# Side-chain changes in a nanobody against a glycosyltransferase

The starting design was a 126-residue nanobody that sat with CDR2 along the strands of its target, a glycosyltransferase family A protein from Enterobacterales, and CDR3 against a helix end and the following loop.

Target sequence: MINFTIFTPTYNRADTLERCYRSILLQKRIDIEWLIIDDGSTDNTKFLVEKFMAEGKIRIVYIYQNNAGKQVAWNVAIQNANGQYFIGLDSDDALYEDALSVLFPKNK

Starting nanobody: QVQLVESGGGLVQAGDSLRLSCAASGRISSNYQIAWFRQAPGKEREFVAAIYLGLPILYYADSVRGRFTISKDNAKNTVNLRMNSLKSEDTAIYYCAAVESTDLTRAEDPDFYDYWGQGTQVTVSS

Predicted complex (target, then binder):
Amino acid sequence: MINFTIFTPTYNRADTLERCYRSILLQKRIDIEWLIIDDGSTDNTKFLVEKFMAEGKIRIVYIYQNNAGKQVAWNVAIQNANGQYFIGLDSDDALYEDALSVLFPKNK
Amino acid sequence: QVQLVESGGGLVQAGDSLRLSCAASGRISSNYQIAWFRQAPGKEREFVAAIYLGLPILYYADSVRGRFTISKDNAKNTVNLRMNSLKSEDTAIYYCAAVESTDLTRAEDPDFYDYWGQGTQVTVSS
Repeated sequence: MINFTIFTPTYNRADTLERCYRSILLQKRIDIEWLIIDDGSTDNTKFLVEKFMAEGKIRIVYIYQNNAGKQVAWNVAIQNANGQYFIGLDSDDALYEDALSVLFPKNK
Repeated sequence: QVQLVESGGGLVQAGDSLRLSCAASGRISSNYQIAWFRQAPGKEREFVAAIYLGLPILYYADSVRGRFTISKDNAKNTVNLRMNSLKSEDTAIYYCAAVESTDLTRAEDPDFYDYWGQGTQVTVSS
């Protein structure tokens, strides 16, 4: 019962968002809520997120806001996050395979 | 070895914000966890929030979730606790603690931490 909110502020990064998504899918033994805060994208970001949502592999919360900056996006994320643990992941970054699960040893 | 010094405590009114800082000296690697605990008079030390420095990962007690934010200030080499919407129930001595460990399952256990600061008093009046 290990719960993460991964929040990803994004702005016109449809070119990298799928790699970010795939790295999240590789995390084992972790319940993940992916909270995407779209700070006003005009590229294909929304379409791509809707595609990820349709795949149904993880819980995705997508929130769009008019471009208001990273601090506003961060505040929105805090108010909407439901995970026990919180990690930020930029839309152009990726998690290493098993990056989260190794921090919760089984033999306790 | 690690030394920790808390600062930023004080007397505030309910609803106010306050920012605590934990200055760490010595070698702090990315596999350290830094936590804030608090102790009100007559009560046991209570977990507030923790940060695992390796990613980082943030973790909060239910009683402060949404009101408090833990963060690392790399420029000042401090771990900060921003406390918003303070309540009288938040009155306590706040302690910074540290341990070199990647095991996140023990973050709430005071016995997990090897290093402790002296504490800073936060008093919230109504």

Numbering runs sequentially along each chain and follows no antibody scheme. All structures and outcomes here come from computed predictions of the interface, and no affinity was measured.

In CDR2, L55 lay against target I87, and I57 against target F4, Y85 and I87. Binder L58 met target W74 and made a backbone hydrogen bond with target F86, while binder Y59 covered target Q84 and Y85, hydrogen bonding to the former. From the framework, Y60 touched target F86 and R65 bonded to the backbone of target G83. Binder Y52, D103, L104 and T105 gathered around target L103, F104 and P105. Each design was compared with the best so far, the incumbent.

## T105N/F112Y

With T105N/F112Y in CDR3, predicted affinity increased, and this design became the incumbent. Binder N105 kept threonine's contact with target F104 and added a hydrogen bond to the backbone of target P105. Elsewhere, binder R65 and G66 gained hydrogen bonds to target N82 and Q79, respectively. Neither aromatic at binder position 112 made steady contact, so asparagine's longer polar reach is the likelier explanation, though the changes were not separated.

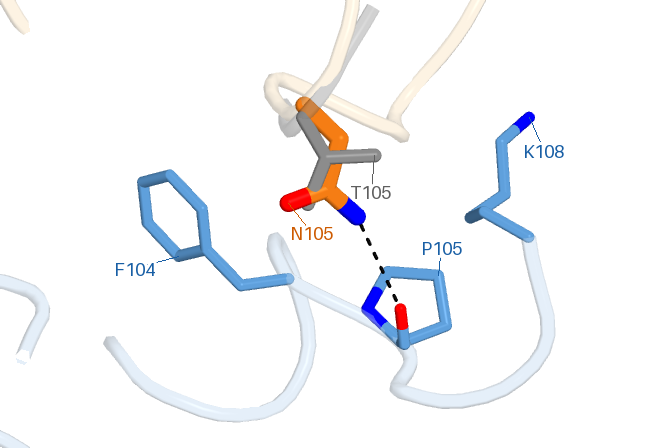
T105N beside target F104, P105 and K108, with the old side chain gray, the new one orange and target residues blue. These views use one predicted model apiece and draw its polar contacts as dashes; the text follows the consensus of the predictions, so the two can differ.

## E100D

E100D left predicted affinity about the same and was not kept. Neither acid had a steady target partner, so shortening this CDR3 side chain probably mattered little. Binder R65 lost its bond to target N82 at no evident cost.

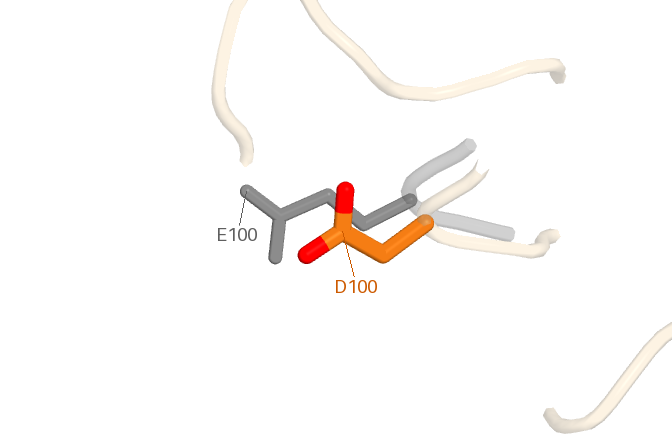
E100D, with no target residue near enough to draw.

## D103V

D103V was strongly disfavored by the calculation. The aspartate had rested against target P105, and with valine the nanobody could not be placed reliably. This position may need charge or polarity that a branched hydrocarbon cannot supply.

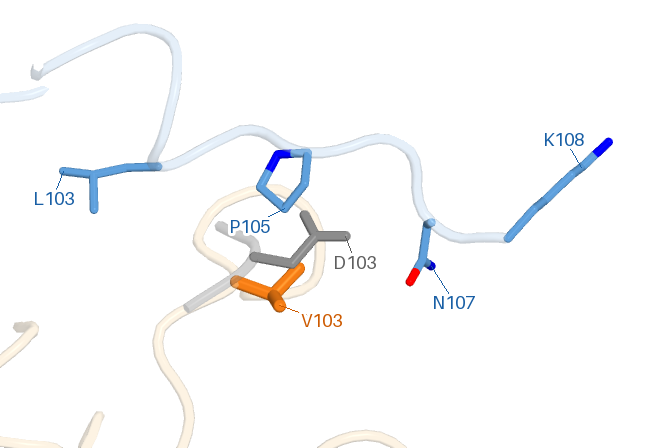
D103V with target L103, P105, N107 and K108.

## L55F

L55F was predicted to diminish binding sharply. Leucine had contacted target I87, and phenylalanine reached target L95 and L103 as well. The added contacts do not explain the loss, though a rigid ring may fit poorly between strand and helix.

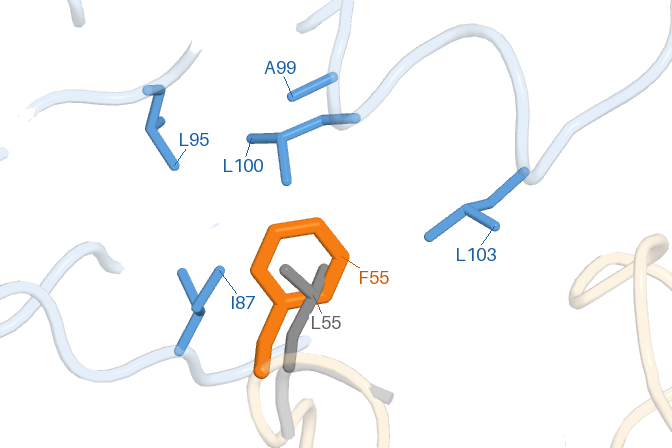
L55F among target I87, L95, A99, L100 and L103.

## I57V

The calculation was essentially indifferent to I57V, and the incumbent stayed. Valine held target F4 and Y85 but no longer reached target I87, and binder G66 lost its bond to target Q79. The smaller beta-branched side chain apparently preserved enough hydrophobic packing.

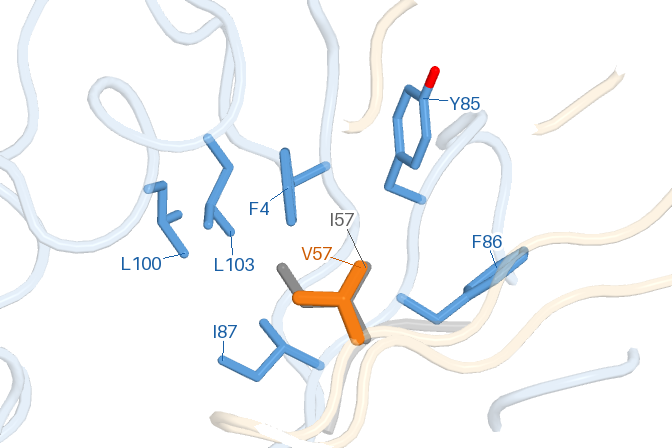
I57V facing target F4, Y85 and I87.

## L58I

Predicted affinity decreased with L58I. Leucine had packed against target W74 and F86; isoleucine kept W74 and the backbone bond but lost the F86 packing. The bonds from binder R65 and G66 to target N82 and Q79 also disappeared. Branching nearer the backbone probably made it harder to span both rings.

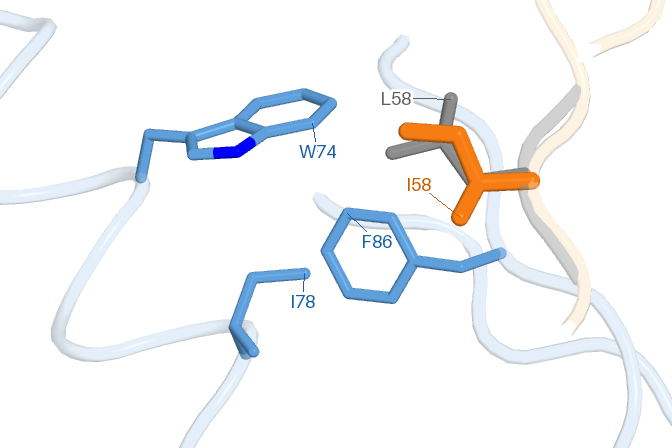
L58I beside target W74, I78 and F86.

## L55W/D103Y

Together, L55W/D103Y greatly decreased predicted affinity. The original residues had contacted target I87 and P105, respectively, and the double aromatic design had no dependable binding arrangement. Both positions had already resisted substitution, so either change could have been responsible.

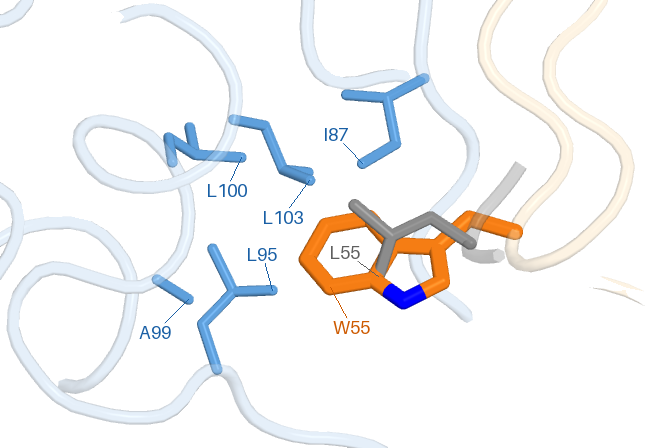
L55W with target I87, L95, A99, L100 and L103.

## Y52W/T102A

The calculation disfavored Y52W/T102A. Tryptophan lay on target L103 as tyrosine had. Binder T102 had only grazed that leucine, and alanine brushed both it and target V102, while binder R65 lost its bond to target N82. These small differences did not reveal which change was costly.

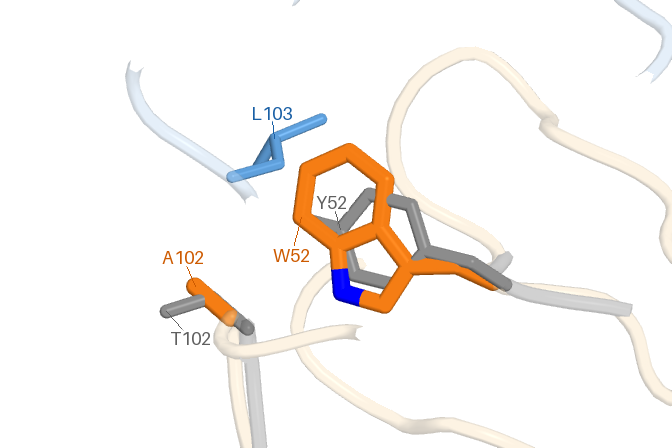
Y52W/T102A around target L103.

## Y52H

Y52H brought a large decrease in predicted affinity. Tyrosine's packing against target L103 gave way to a complex too uncertain to interpret. The smaller, more polar imidazole is plausibly a poor cover for a leucine.

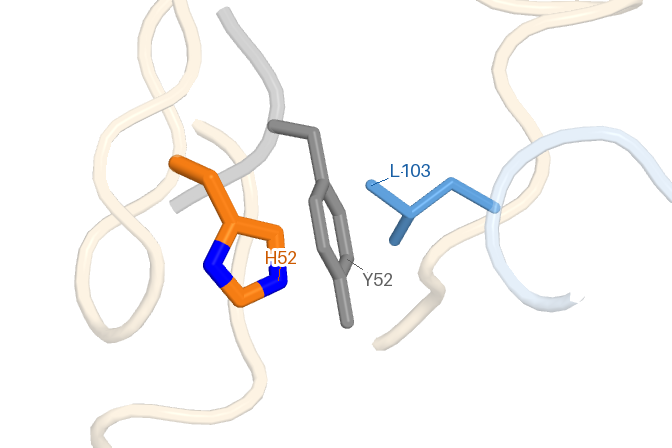
Y52H next to target L103.

## I57D

I57D was heavily disfavored by the calculation. Isoleucine had occupied the patch formed by target F4, Y85 and I87, and no convincing placement emerged with aspartate. Burying a carboxylate there would probably cost its hydration without offering a countercharge.

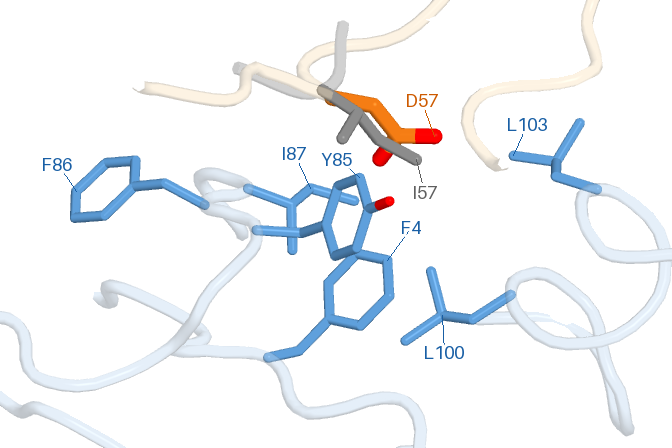
I57D laid onto the earlier design's pose, with target F4, Y85 and I87.

## I57M

I57M was predicted to diminish binding greatly. Although methionine is hydrophobic, no reliable pose replaced isoleucine's fit against target F4, Y85 and I87. Given that valine was tolerated, the site seemed to want a compact, branched shape, which also suits an extended backbone.

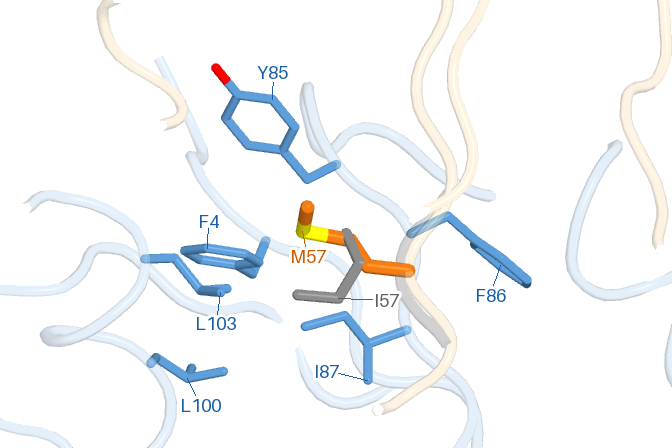
I57M near target F4, Y85 and I87.

## D103N

Predicted affinity decreased steeply with D103N. Asparagine retained the contact with target P105 and added target K108, while binder G66 lost its bond to target Q79. Since this near match in shape fared badly, as valine had, the negative charge probably mattered. Attraction to the nearby lysine is conceivable, but the aspartate showed no salt bridge.

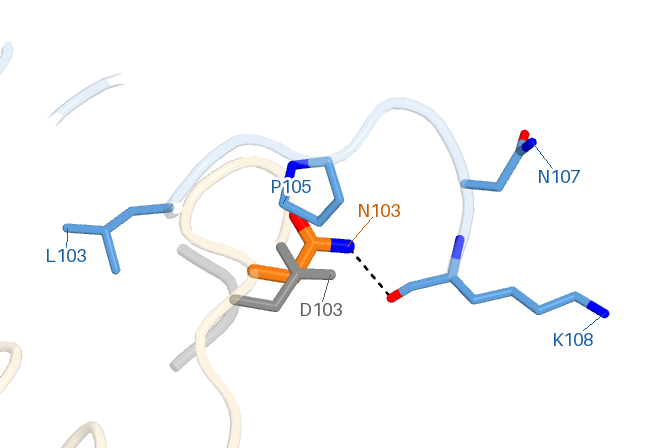
D103N with target L103, P105, N107 and K108.

## P56E

P56E was predicted to boost binding and joined T105N/F112Y in the incumbent. Glutamate, like proline, only skimmed target F86 and I87, and binder R65 lost its bond to target N82, so the contacts do not explain the gain. Removing proline's ring may have let the CDR2 backbone settle between binder L55 and I57.

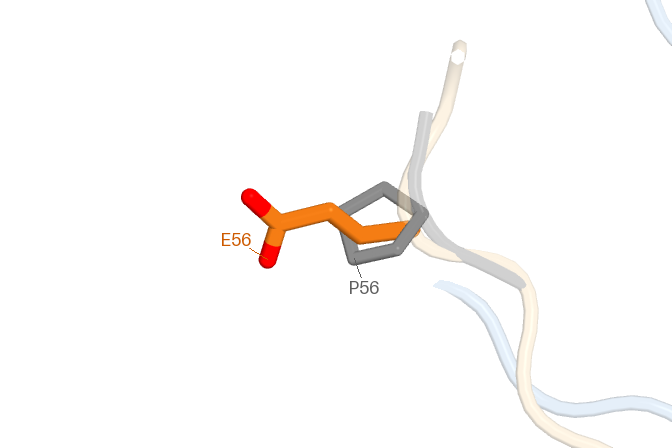
P56E, with no target residue within drawing range.

## I57Y

The calculation strongly disfavored I57Y. Where isoleucine had nestled against target F4, Y85 and I87, tyrosine left the nanobody without a trustworthy position. The ring was presumably too bulky, consistent with a preference for small, beta-branched hydrophobes.

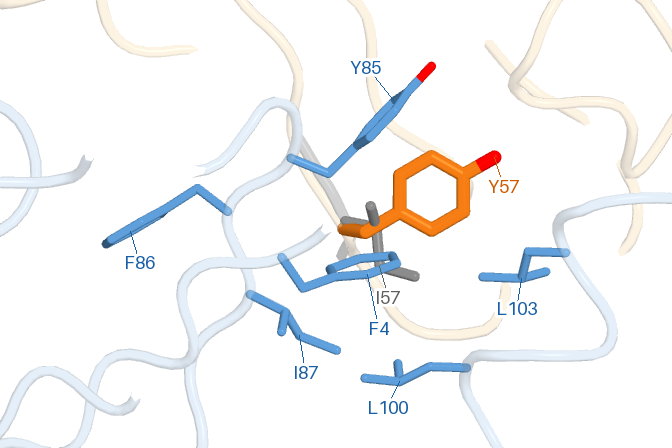
I57Y beside target F4, Y85 and I87.

## L104M/N105W

L104M/N105W decreased predicted affinity. Methionine kept leucine's packing on target L103 and F104 and its backbone bond to the former, adding a backbone hydrogen bond to target Y85. Tryptophan preserved asparagine's interactions and spread onto target F4, Y85, P105 and K108, while binder Y60 and R65 gained packing on target F86. This broader footprint does not account for the loss, and neither change can be blamed alone.

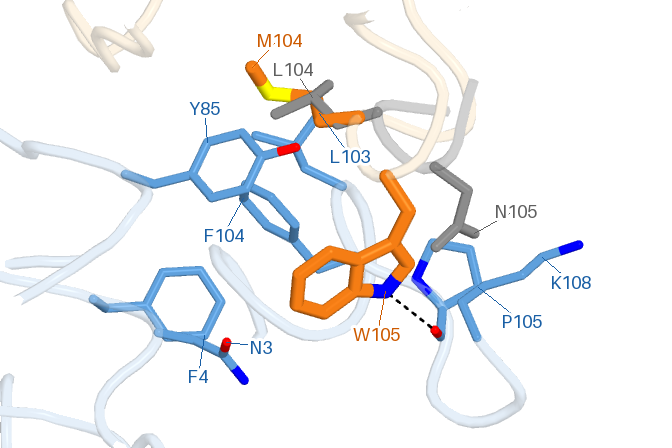
L104M/N105W with target F4, Y85, L103, F104, P105 and K108.

## A107Q

A107Q was favored by the calculation and carried into the incumbent. Alanine had made no steady contact, whereas glutamine just reached target Y85. A longer polar side chain may suit this rim of the interface, although so light a touch is thin evidence for a mechanism.

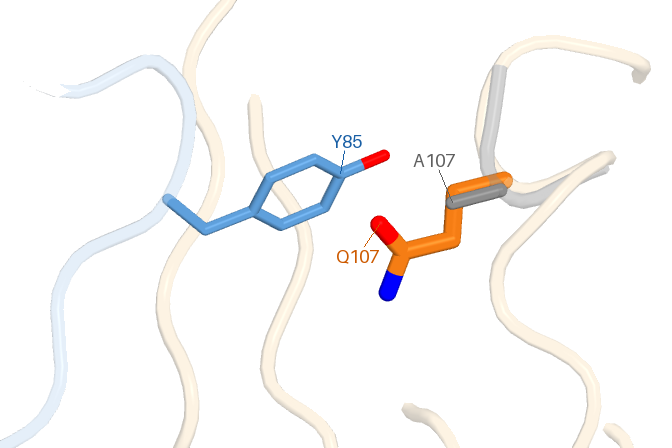
A107Q near target Y85.

## T102I/N105P

T102I/N105P was predicted to diminish binding severely. Isoleucine packed against target L103, where threonine had only brushed target V102 and L103, and binder L104 gained contact with target Y85. The new proline still met target F104 but lost the hydrogen bond to the backbone of target P105. That loss, or proline's restriction of CDR3, could explain the result, but the isoleucine may also have contributed.

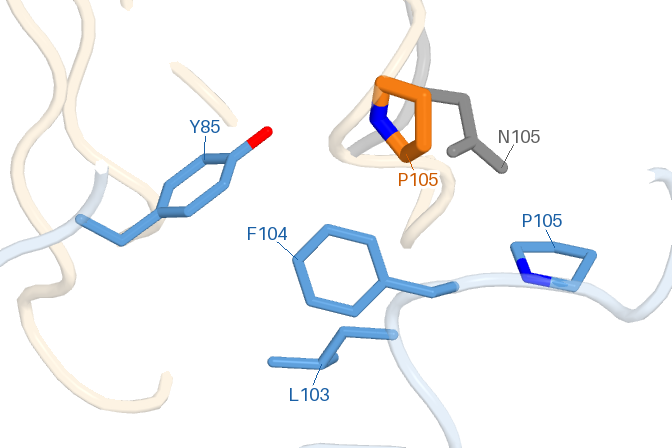
N105P with target Y85, L103, F104 and P105.

## Y52W

On its own, Y52W decreased predicted affinity. Both rings rested on target L103, so the contacts offer no explanation. The result suggests that tryptophan contributed to the earlier loss with Y52W/T102A and, taken with histidine, that tyrosine's size and character suited this spot.

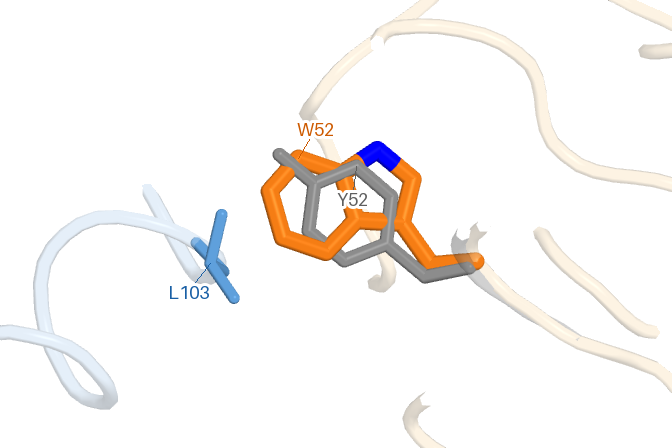
Y52W against target L103.

## P56E/T105N/A107Q/F112Y

The best design overall carried P56E/T105N/A107Q/F112Y. Its predicted affinity was greatly increased over the start, and its interface was modelled with confidence.

Final nanobody: QVQLVESGGGLVQAGDSLRLSCAASGRISSNYQIAWFRQAPGKEREFVAAIYLGLEILYYADSVRGRFTISKDNAKNTVNLRMNSLKSEDTAIYYCAAVESTDLNRQEDPDYYDYWGQGTQVTVSS

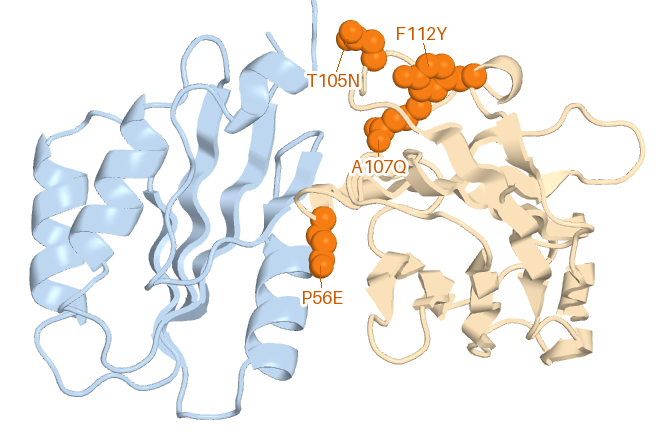
The final complex, with the target pale blue, the binder pale orange and the side chains of P56E/T105N/A107Q/F112Y as orange spheres.

## What this target wants from a binder

The predictions favor closely fitted hydrophobic side chains in CDR2: leucine at 55 against target I87, isoleucine or valine at 57 against target F4 and Y85, and leucine at 58 spanning target W74 and F86 while bonding to the F86 backbone. Binder Y59 covered target Q84 and Y85, and binder R65 bonded to the backbone of target A81 and G83, though neither was varied.

Around target L103, F104 and P105, the predictions favor a binder with tyrosine at 52, aspartate at 103, leucine at 104 and a hydrogen-bonding asparagine at 105, the last two tested only in paired changes. At the margins, they favor glutamate at binder position 56 and glutamine at 107, despite scant contact.

They argue against aromatics at binder positions 55 and 57, aspartate or methionine at 57, isoleucine at 58, histidine or tryptophan at 52, and removing the charge at 103. Extra contact alone was a poor guide: the predicted gains came from designs that added polar groups at the edges and left the hydrophobic center intact.